# Reading a nanobody interface on the phosphocarrier protein HPr

Let's begin with an arginine. It sits on a helix of our target, the phosphocarrier protein HPr from the Terrabacteria group, and it offers a binder both a positively charged tip and a long stalk to lean against. We follow a ranked series of variants of a 121-residue nanobody modelled against the site around it.

Here is the target: MEKEFIIANEKGLHARPATLLVSIASKFDCNITVTYDGVTVDLKSIMNVLSLGLKRGSLITIRTDGVDEVAALKKISENIVNFNLR

And here is the starting nanobody: EVQLVESGGGLVQPGRSLTLSCAASGFNFRGYDMTWYRQAPGKQRELVAFIMDGFTFYADSVKGRFTISRDNAKNSIYLQMNSLRPEDTALYYCAAEAMDDSSPDSEVYYWGQGTQVTVSS

Predicted complex (target, then binder):
Amino acid sequence: MEKEFIIANEKGLHARPATLLVSIASKFDCNITVTYDGVTVDLKSIMNVLSLGLKRGSLITIRTDGVDEVAALKKISENIVNFNLR
Amino acid sequence: EVQLVESGGGLVQPGRSLTLSCAASGFNFRGYDMTWYRQAPGKQRELVAFIMDGFTFYADSVKGRFTISRDNAKNSIYLQMNSLRPEDTALYYCAAEAMDDSSPDSEVYYWGQGTQVTVSS
């Protein structure tokens, strides 16, 4: 499954919100990736996610593939929506 | 006046160790998460190590060899670099990221100027 998001927080997906997102993704068994500007990394890797440098206005695609892919995308979506409201 | 000042770089032989320091001043250090970056000539900047709430994170290329630490009493972070390799040659610099992203009065990022590490036989 996949879904697009735009990072709306003025300060971007910086260290603390990125760590929370990675920790949520890490609870699921499925393969989870994030794509930004043609670069795809494992959403379970905090160092790779931080290295993307996601800022306000960054268009990202979250892809989940595996047995719990629906539940994973749901929880990740909730986290990103809540972060974007901040 | 905000400053992040790195020190401890130098020329060393492969297999040796160095300890880098980053001293912070002019801002509320305890309100910021701290990171080490490096950049080699002609290469993209690489995130090396990150420390948050006592938890440490490392790039795969340095895991098991490098250790980040933080001393809030000294407004400093450190990077212990063991078993240095030629591919570790880079300008190393620290960065501070604001923990609180809701305040309009705080800068999100502060950057140091860097300290050069050269590993050569």

All structures here are computed, and every verdict on binding is a prediction from scoring the modelled interface, with nothing measured. Numbering runs sequentially along each chain rather than by an antibody scheme.

Our arginine is the target's R16. The binder's D33 in CDR1 and D53 in CDR2 form salt bridges with it, while M52 and M99 lie against it. Nearby, the target's A15, I46, M47 and L50 make a hydrophobic patch, covered by the binder's L47, F50 and F57. CDR3 reaches the target's loop residues K11, H14 and R86.

We compare each design with the parent, meaning the best design so far. Mutations are always in the binder.

## 1. D33E

We start with D33E, and the design ranks far lower than its parent. The aspartate rests against the target's R16 and pairs with its charge. Glutamate keeps that charge and adds just one methylene, yet the nanobody can no longer be placed reliably. We can infer that reach matters here as well as charge, and D33 stays.

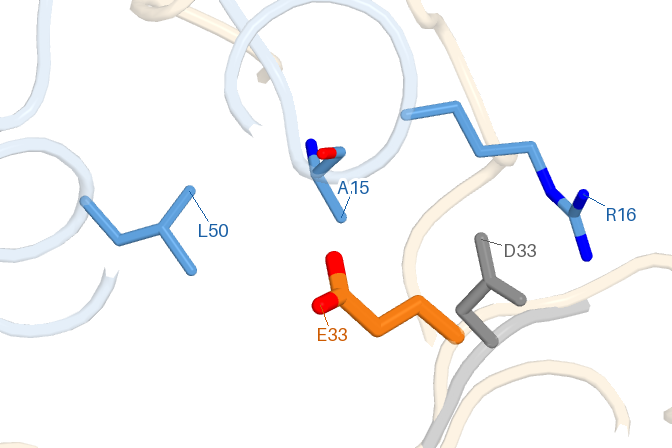
D33E laid onto the parent's pose, with the old side chain in gray, the new one in orange and the target's A15, R16 and L50 in blue. Each close-up shows one of several predicted models, with close polar atoms joined by dashes; a bond that most other predictions lack is treated as absent in the text.

## 2. F50V+Y58F+S103T

Next comes F50V+Y58F+S103T, a much poorer predicted binder. In the parent, F50 covers the target's A15 and L50, Y58 grazes the target's M47, and the backbone of S103 hydrogen-bonds to the target's K11. The variant has no trustworthy pose to inspect. Shrinking a ring on the hydrophobic patch is a plausible cause, but we cannot separate the three mutations, and none is kept.

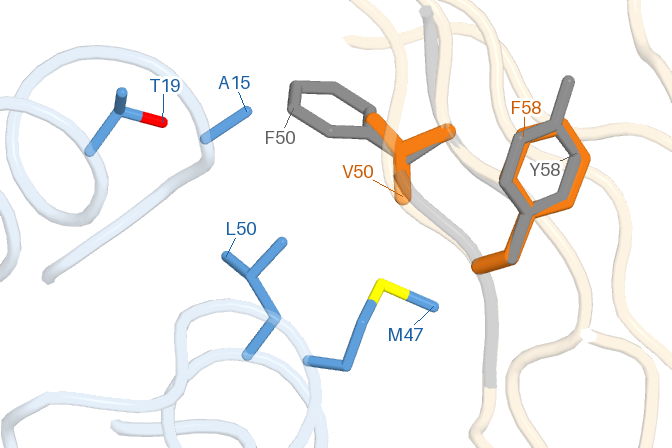
F50V+Y58F laid onto the parent's pose, beside the target's A15, T19, M47 and L50.

## 3. F55R

With F55R, in CDR2, predicted binding is stronger. An aromatic side chain gives way to a charged one, but neither holds a steady contact with HPr, so the contacts do not explain the gain. This design becomes the parent.

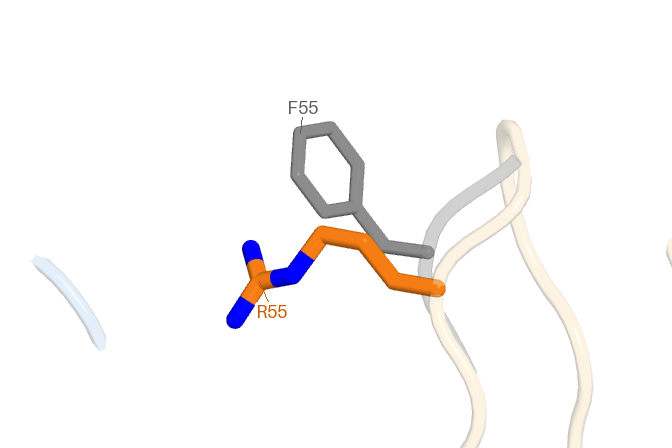
F55R, with no target residue near enough to draw.

## 4. S103L

Now take S103L, in CDR3, which ranks about level with the parent. The backbone hydrogen bond from this position to the target's K11 goes, and leucine only brushes that lysine. Meanwhile the binder's D105 gains a salt bridge to it. Perhaps the loss and gain cancel. The parent keeps its serine.

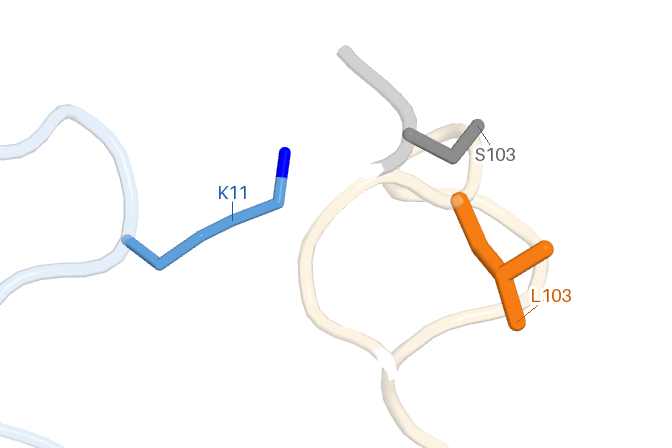
S103L beside the target's K11.

## 5. D100Q

D100Q is inferior by the score. The aspartate, also in CDR3, makes only glancing contact with the target's K11, and glutamine has no lasting contact at all. Charges attract over a distance, so removing an acid near a lysine may cost more than that light touch suggests. We retain D100.

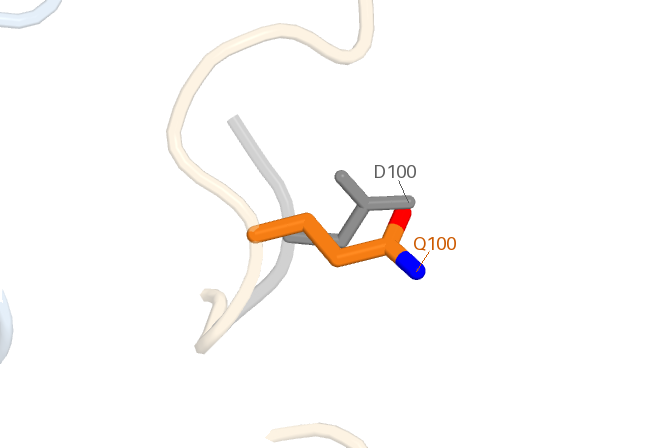
D100Q, with no target residue within drawing distance.

## 6. S106F

What about S106F? Predicted binding is weaker. In the current parent, this CDR3 serine hydrogen-bonds to the target's K11. Phenylalanine has no hydroxyl to offer, and its ring finds no stable partner on HPr. It looks as though a polar contact is given up for nothing, and the parent stands.

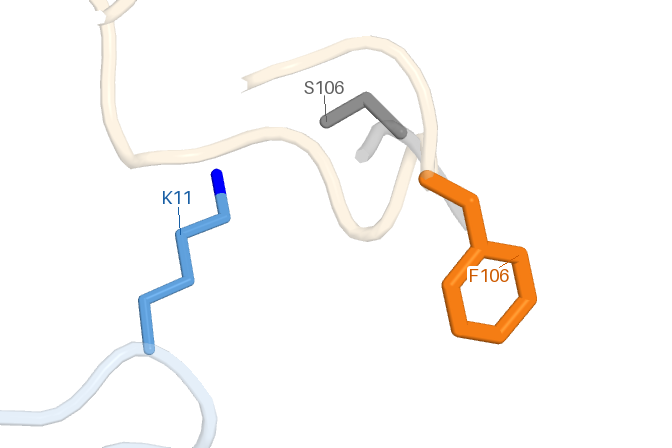
S106F near the target's K11.

## 7. M52W+M99Y+S106K

The combination M52W+M99Y+S106K ranks far lower. In the parent, both methionines lie against the target's R16, M52 also meets the target's T19, and S106 bonds to the target's K11. With the mutations, no dependable binding arrangement emerges. Rigid rings may crowd the arginine, and the new lysine may repel the target's own, but we cannot assign the loss to any one change. All three are dropped.

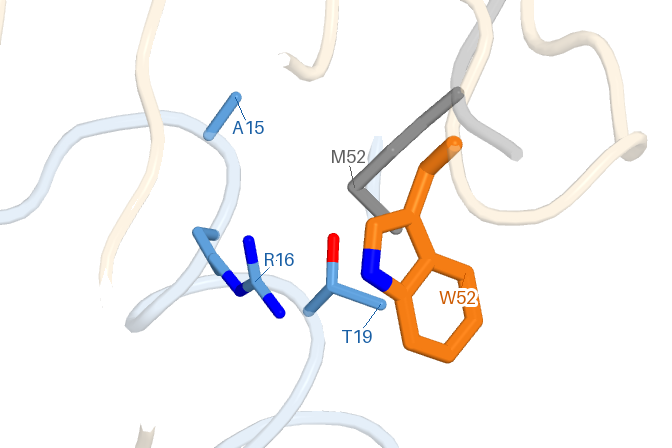
M52W with the target's A15, R16 and T19.

## 8. V108F

V108F gives a better predicted binder. Valine, late in CDR3, touches only the target's K11, whereas phenylalanine lies against both K11 and H14. An aromatic face suits a lysine's hydrocarbon stalk and a histidine's ring. Notice that the binder's D101 and S103 lose their backbone hydrogen bonds to that lysine, so the broader packing apparently outweighs them. The parent now carries F55R+V108F.

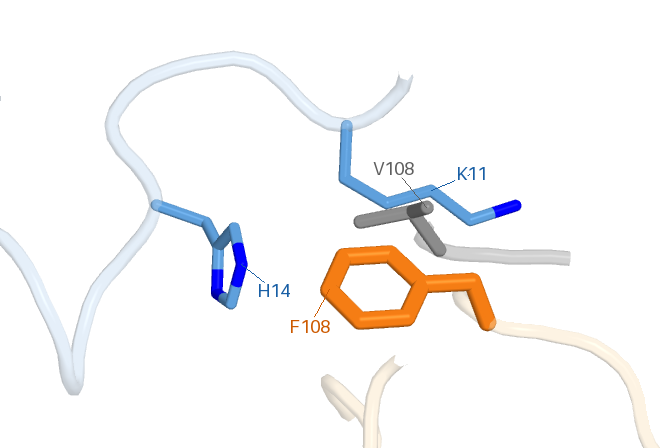
V108F with the target's K11 and H14.

## 9. F108Q

At the same position, F108Q ranks lower. Glutamine still leans on the target's K11 and even hydrogen-bonds to it, but the contact with the target's H14 is gone. This suggests that covering both residues is worth more here than a polar bond to the lysine. F108 remains.

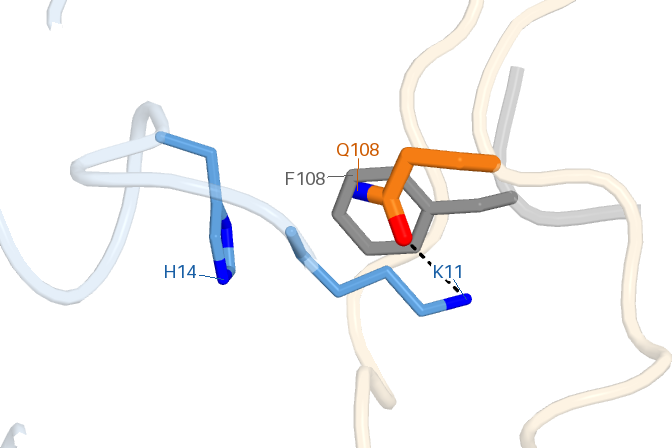
F108Q with the target's K11 and H14.

## 10. R55K+T56A+M99Q

R55K+T56A+M99Q leaves predicted binding essentially unchanged. In this parent R55 skims the target's T19, a touch that lysine does not keep, and position 56 has no regular contact before or after. Glutamine at 99 lies along the target's R16 as methionine does, while the binder's M52 loses contact with the target's A15. The set seems tolerated, but it is not carried forward.

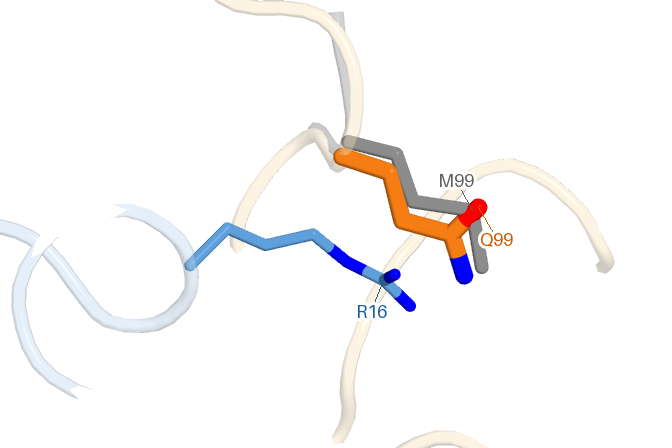
M99Q beside the target's R16.

## 11. F108D

With F108D, predicted binding is far weaker. Where the ring covers the target's K11 and H14, aspartate holds on to neither, and the binder's M52 also slips off the target's A15. You might expect an acid to suit a lysine, but this one is probably too short and too polar to replace the packing. The parent is unchanged.

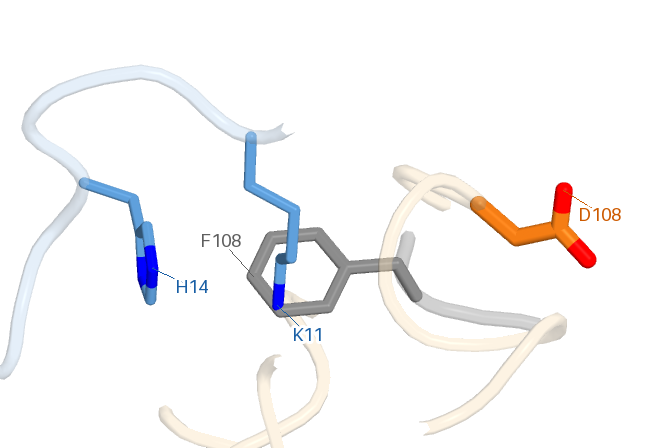
F108D with the target's K11 and H14.

## 12. F50S

Back in CDR2, F50S is far inferior by the score. In this parent, F50 sits against the target's I46, M47 and L50. With serine there, the model settles on no reliable pose. Because the mutation comes alone, we can tie the loss to this position: a small polar group presumably cannot cover the hydrophobic patch. That also fits design 2, where valine replaces the ring. We keep F50.

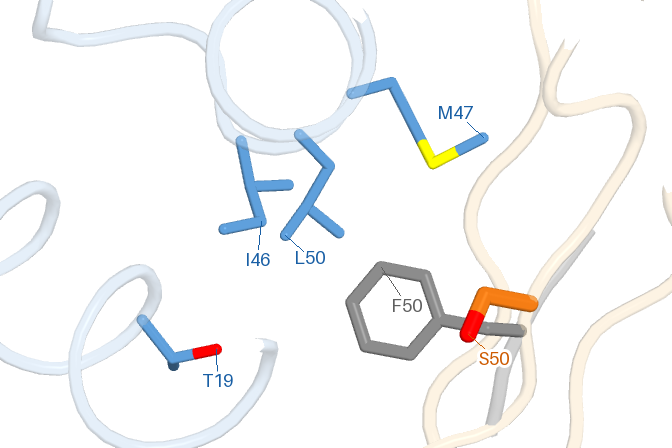
F50S with the target's T19, I46, M47 and L50.

## 13. M99Q+S103L+S106E

Now consider M99Q+S103L+S106E, which ranks higher. Q99 maintains the packing against the target's R16. Position 103, out of steady contact in the parent, makes a backbone hydrogen bond to the target's K11. So does the binder's D101, and D105 adds a salt bridge to the same lysine. In exchange, the binder's E97 gives up its hydrogen bond and packing with the target's H14.

Neither serine nor glutamate at 106 holds a contact here, although extra negative charge could suit the neighborhood. CDR3 seems to fit better around the lysine, but the credit belongs to the combination. All three mutations join the parent.

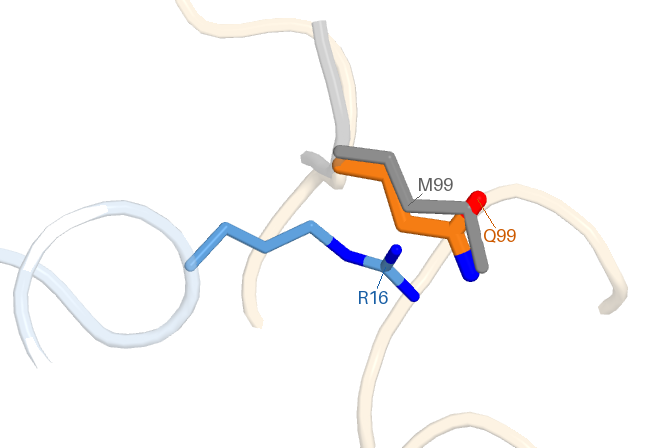
M99Q with the target's R16.

## 14. R55N+F57Y+Y58Q

R55N+F57Y+Y58Q comes out about even by the score. Asparagine loses the faint touch of R55 on the target's T19. Tyrosine at 57 covers the target's I46 and M47 just as phenylalanine does, and position 58 still only grazes that methionine. Keeping a ring at 57 probably preserves the packing that counts. We stay with the parent.

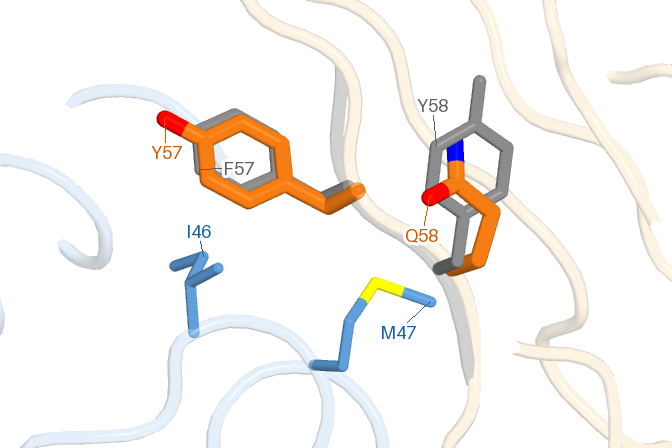
F57Y+Y58Q beside the target's I46 and M47.

## 15. Q99M

The reversal Q99M makes a comparable predicted binder. Either side chain rests on the target's R16, and with methionine the binder's E97 again meets the target's H14. Both are flexible, unbranched and similar in length. So the gain in design 13 appears not to depend on glutamine, which points to S103L, S106E or their pairing. Q99 stays in the parent.

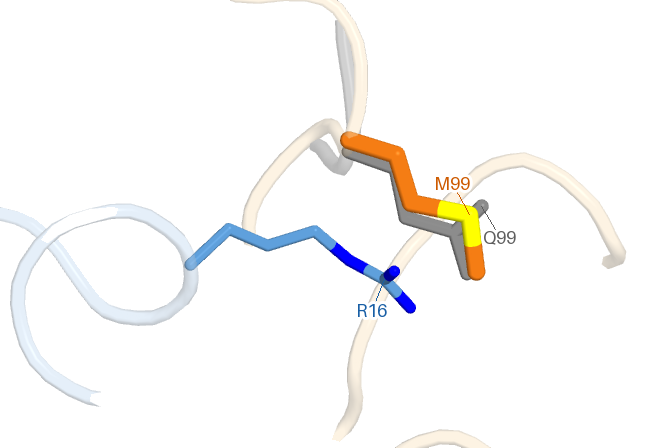
Q99M beside the target's R16.

## 16. L103Y

L103Y ranks about the same as the parent. The hydrogen bond to the target's K11 survives, plausibly because it comes from the backbone. The binder's D101 gains a hydrogen bond to the target's N9 and packing against K11, but added contacts need not move the ranking. The parent keeps L103.

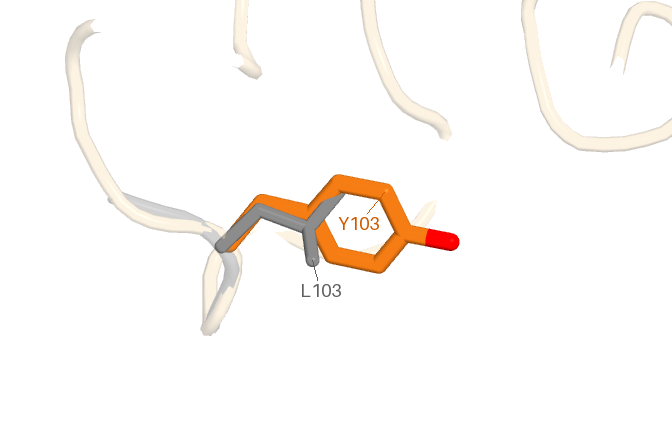
L103Y, with no target residue close enough to appear.

## What HPr asks of a binder

The best design overall is design 13, which carries F55R+M99Q+S103L+S106E+V108F. It ranks far higher than the start, and its interface is predicted with confidence.

Here is its sequence: EVQLVESGGGLVQPGRSLTLSCAASGFNFRGYDMTWYRQAPGKQRELVAFIMDGRTFYADSVKGRFTISRDNAKNSIYLQMNSLRPEDTALYYCAAEAQDDSLPDEEFYYWGQGTQVTVSS

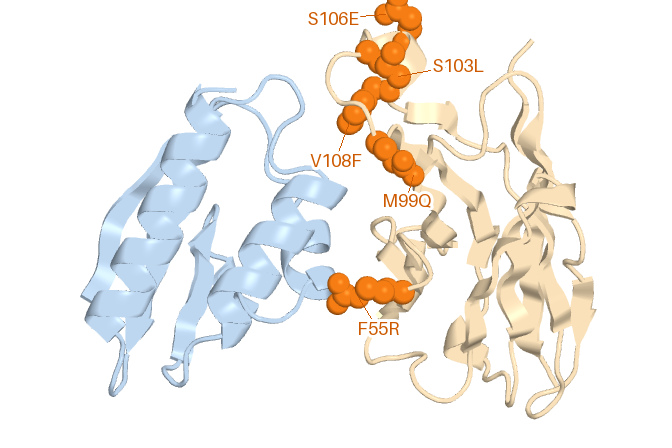
The whole final complex, with HPr in pale blue, the nanobody in pale orange and the side chains that differ from the start as orange spheres.

So let's return to the target's R16. The predictions favor meeting its charge with the binder's aspartates at 33 and 53, and flanking it with flexible side chains: methionine at 52, and methionine or glutamine at 99. Even glutamate at 33 is strongly disfavored. Bulky rings at 52 and 99 are suspect, although we see them only in combination.

Over the target's hydrophobic patch, the favored designs keep the binder's framework L47, phenylalanine at 50 and an aromatic ring at 57. Above all, the predictions argue against shrinking position 50.

At the target's K11 and H14, they favor phenylalanine at binder position 108, spanning both, over valine, glutamine and especially aspartate. Around that ring they favor an acidic CDR3. E97 bonds to the backbone of the target's A15, D101 engages the target's K11, H14 and R86, and D105 pairs with the lysine. Position 103 accepts varied side chains, whereas glutamine at 100 or phenylalanine at 106 weakens predicted binding. In these models, HPr wants acids of suitable reach beside its positive charges, and rings where they have a surface to rest on.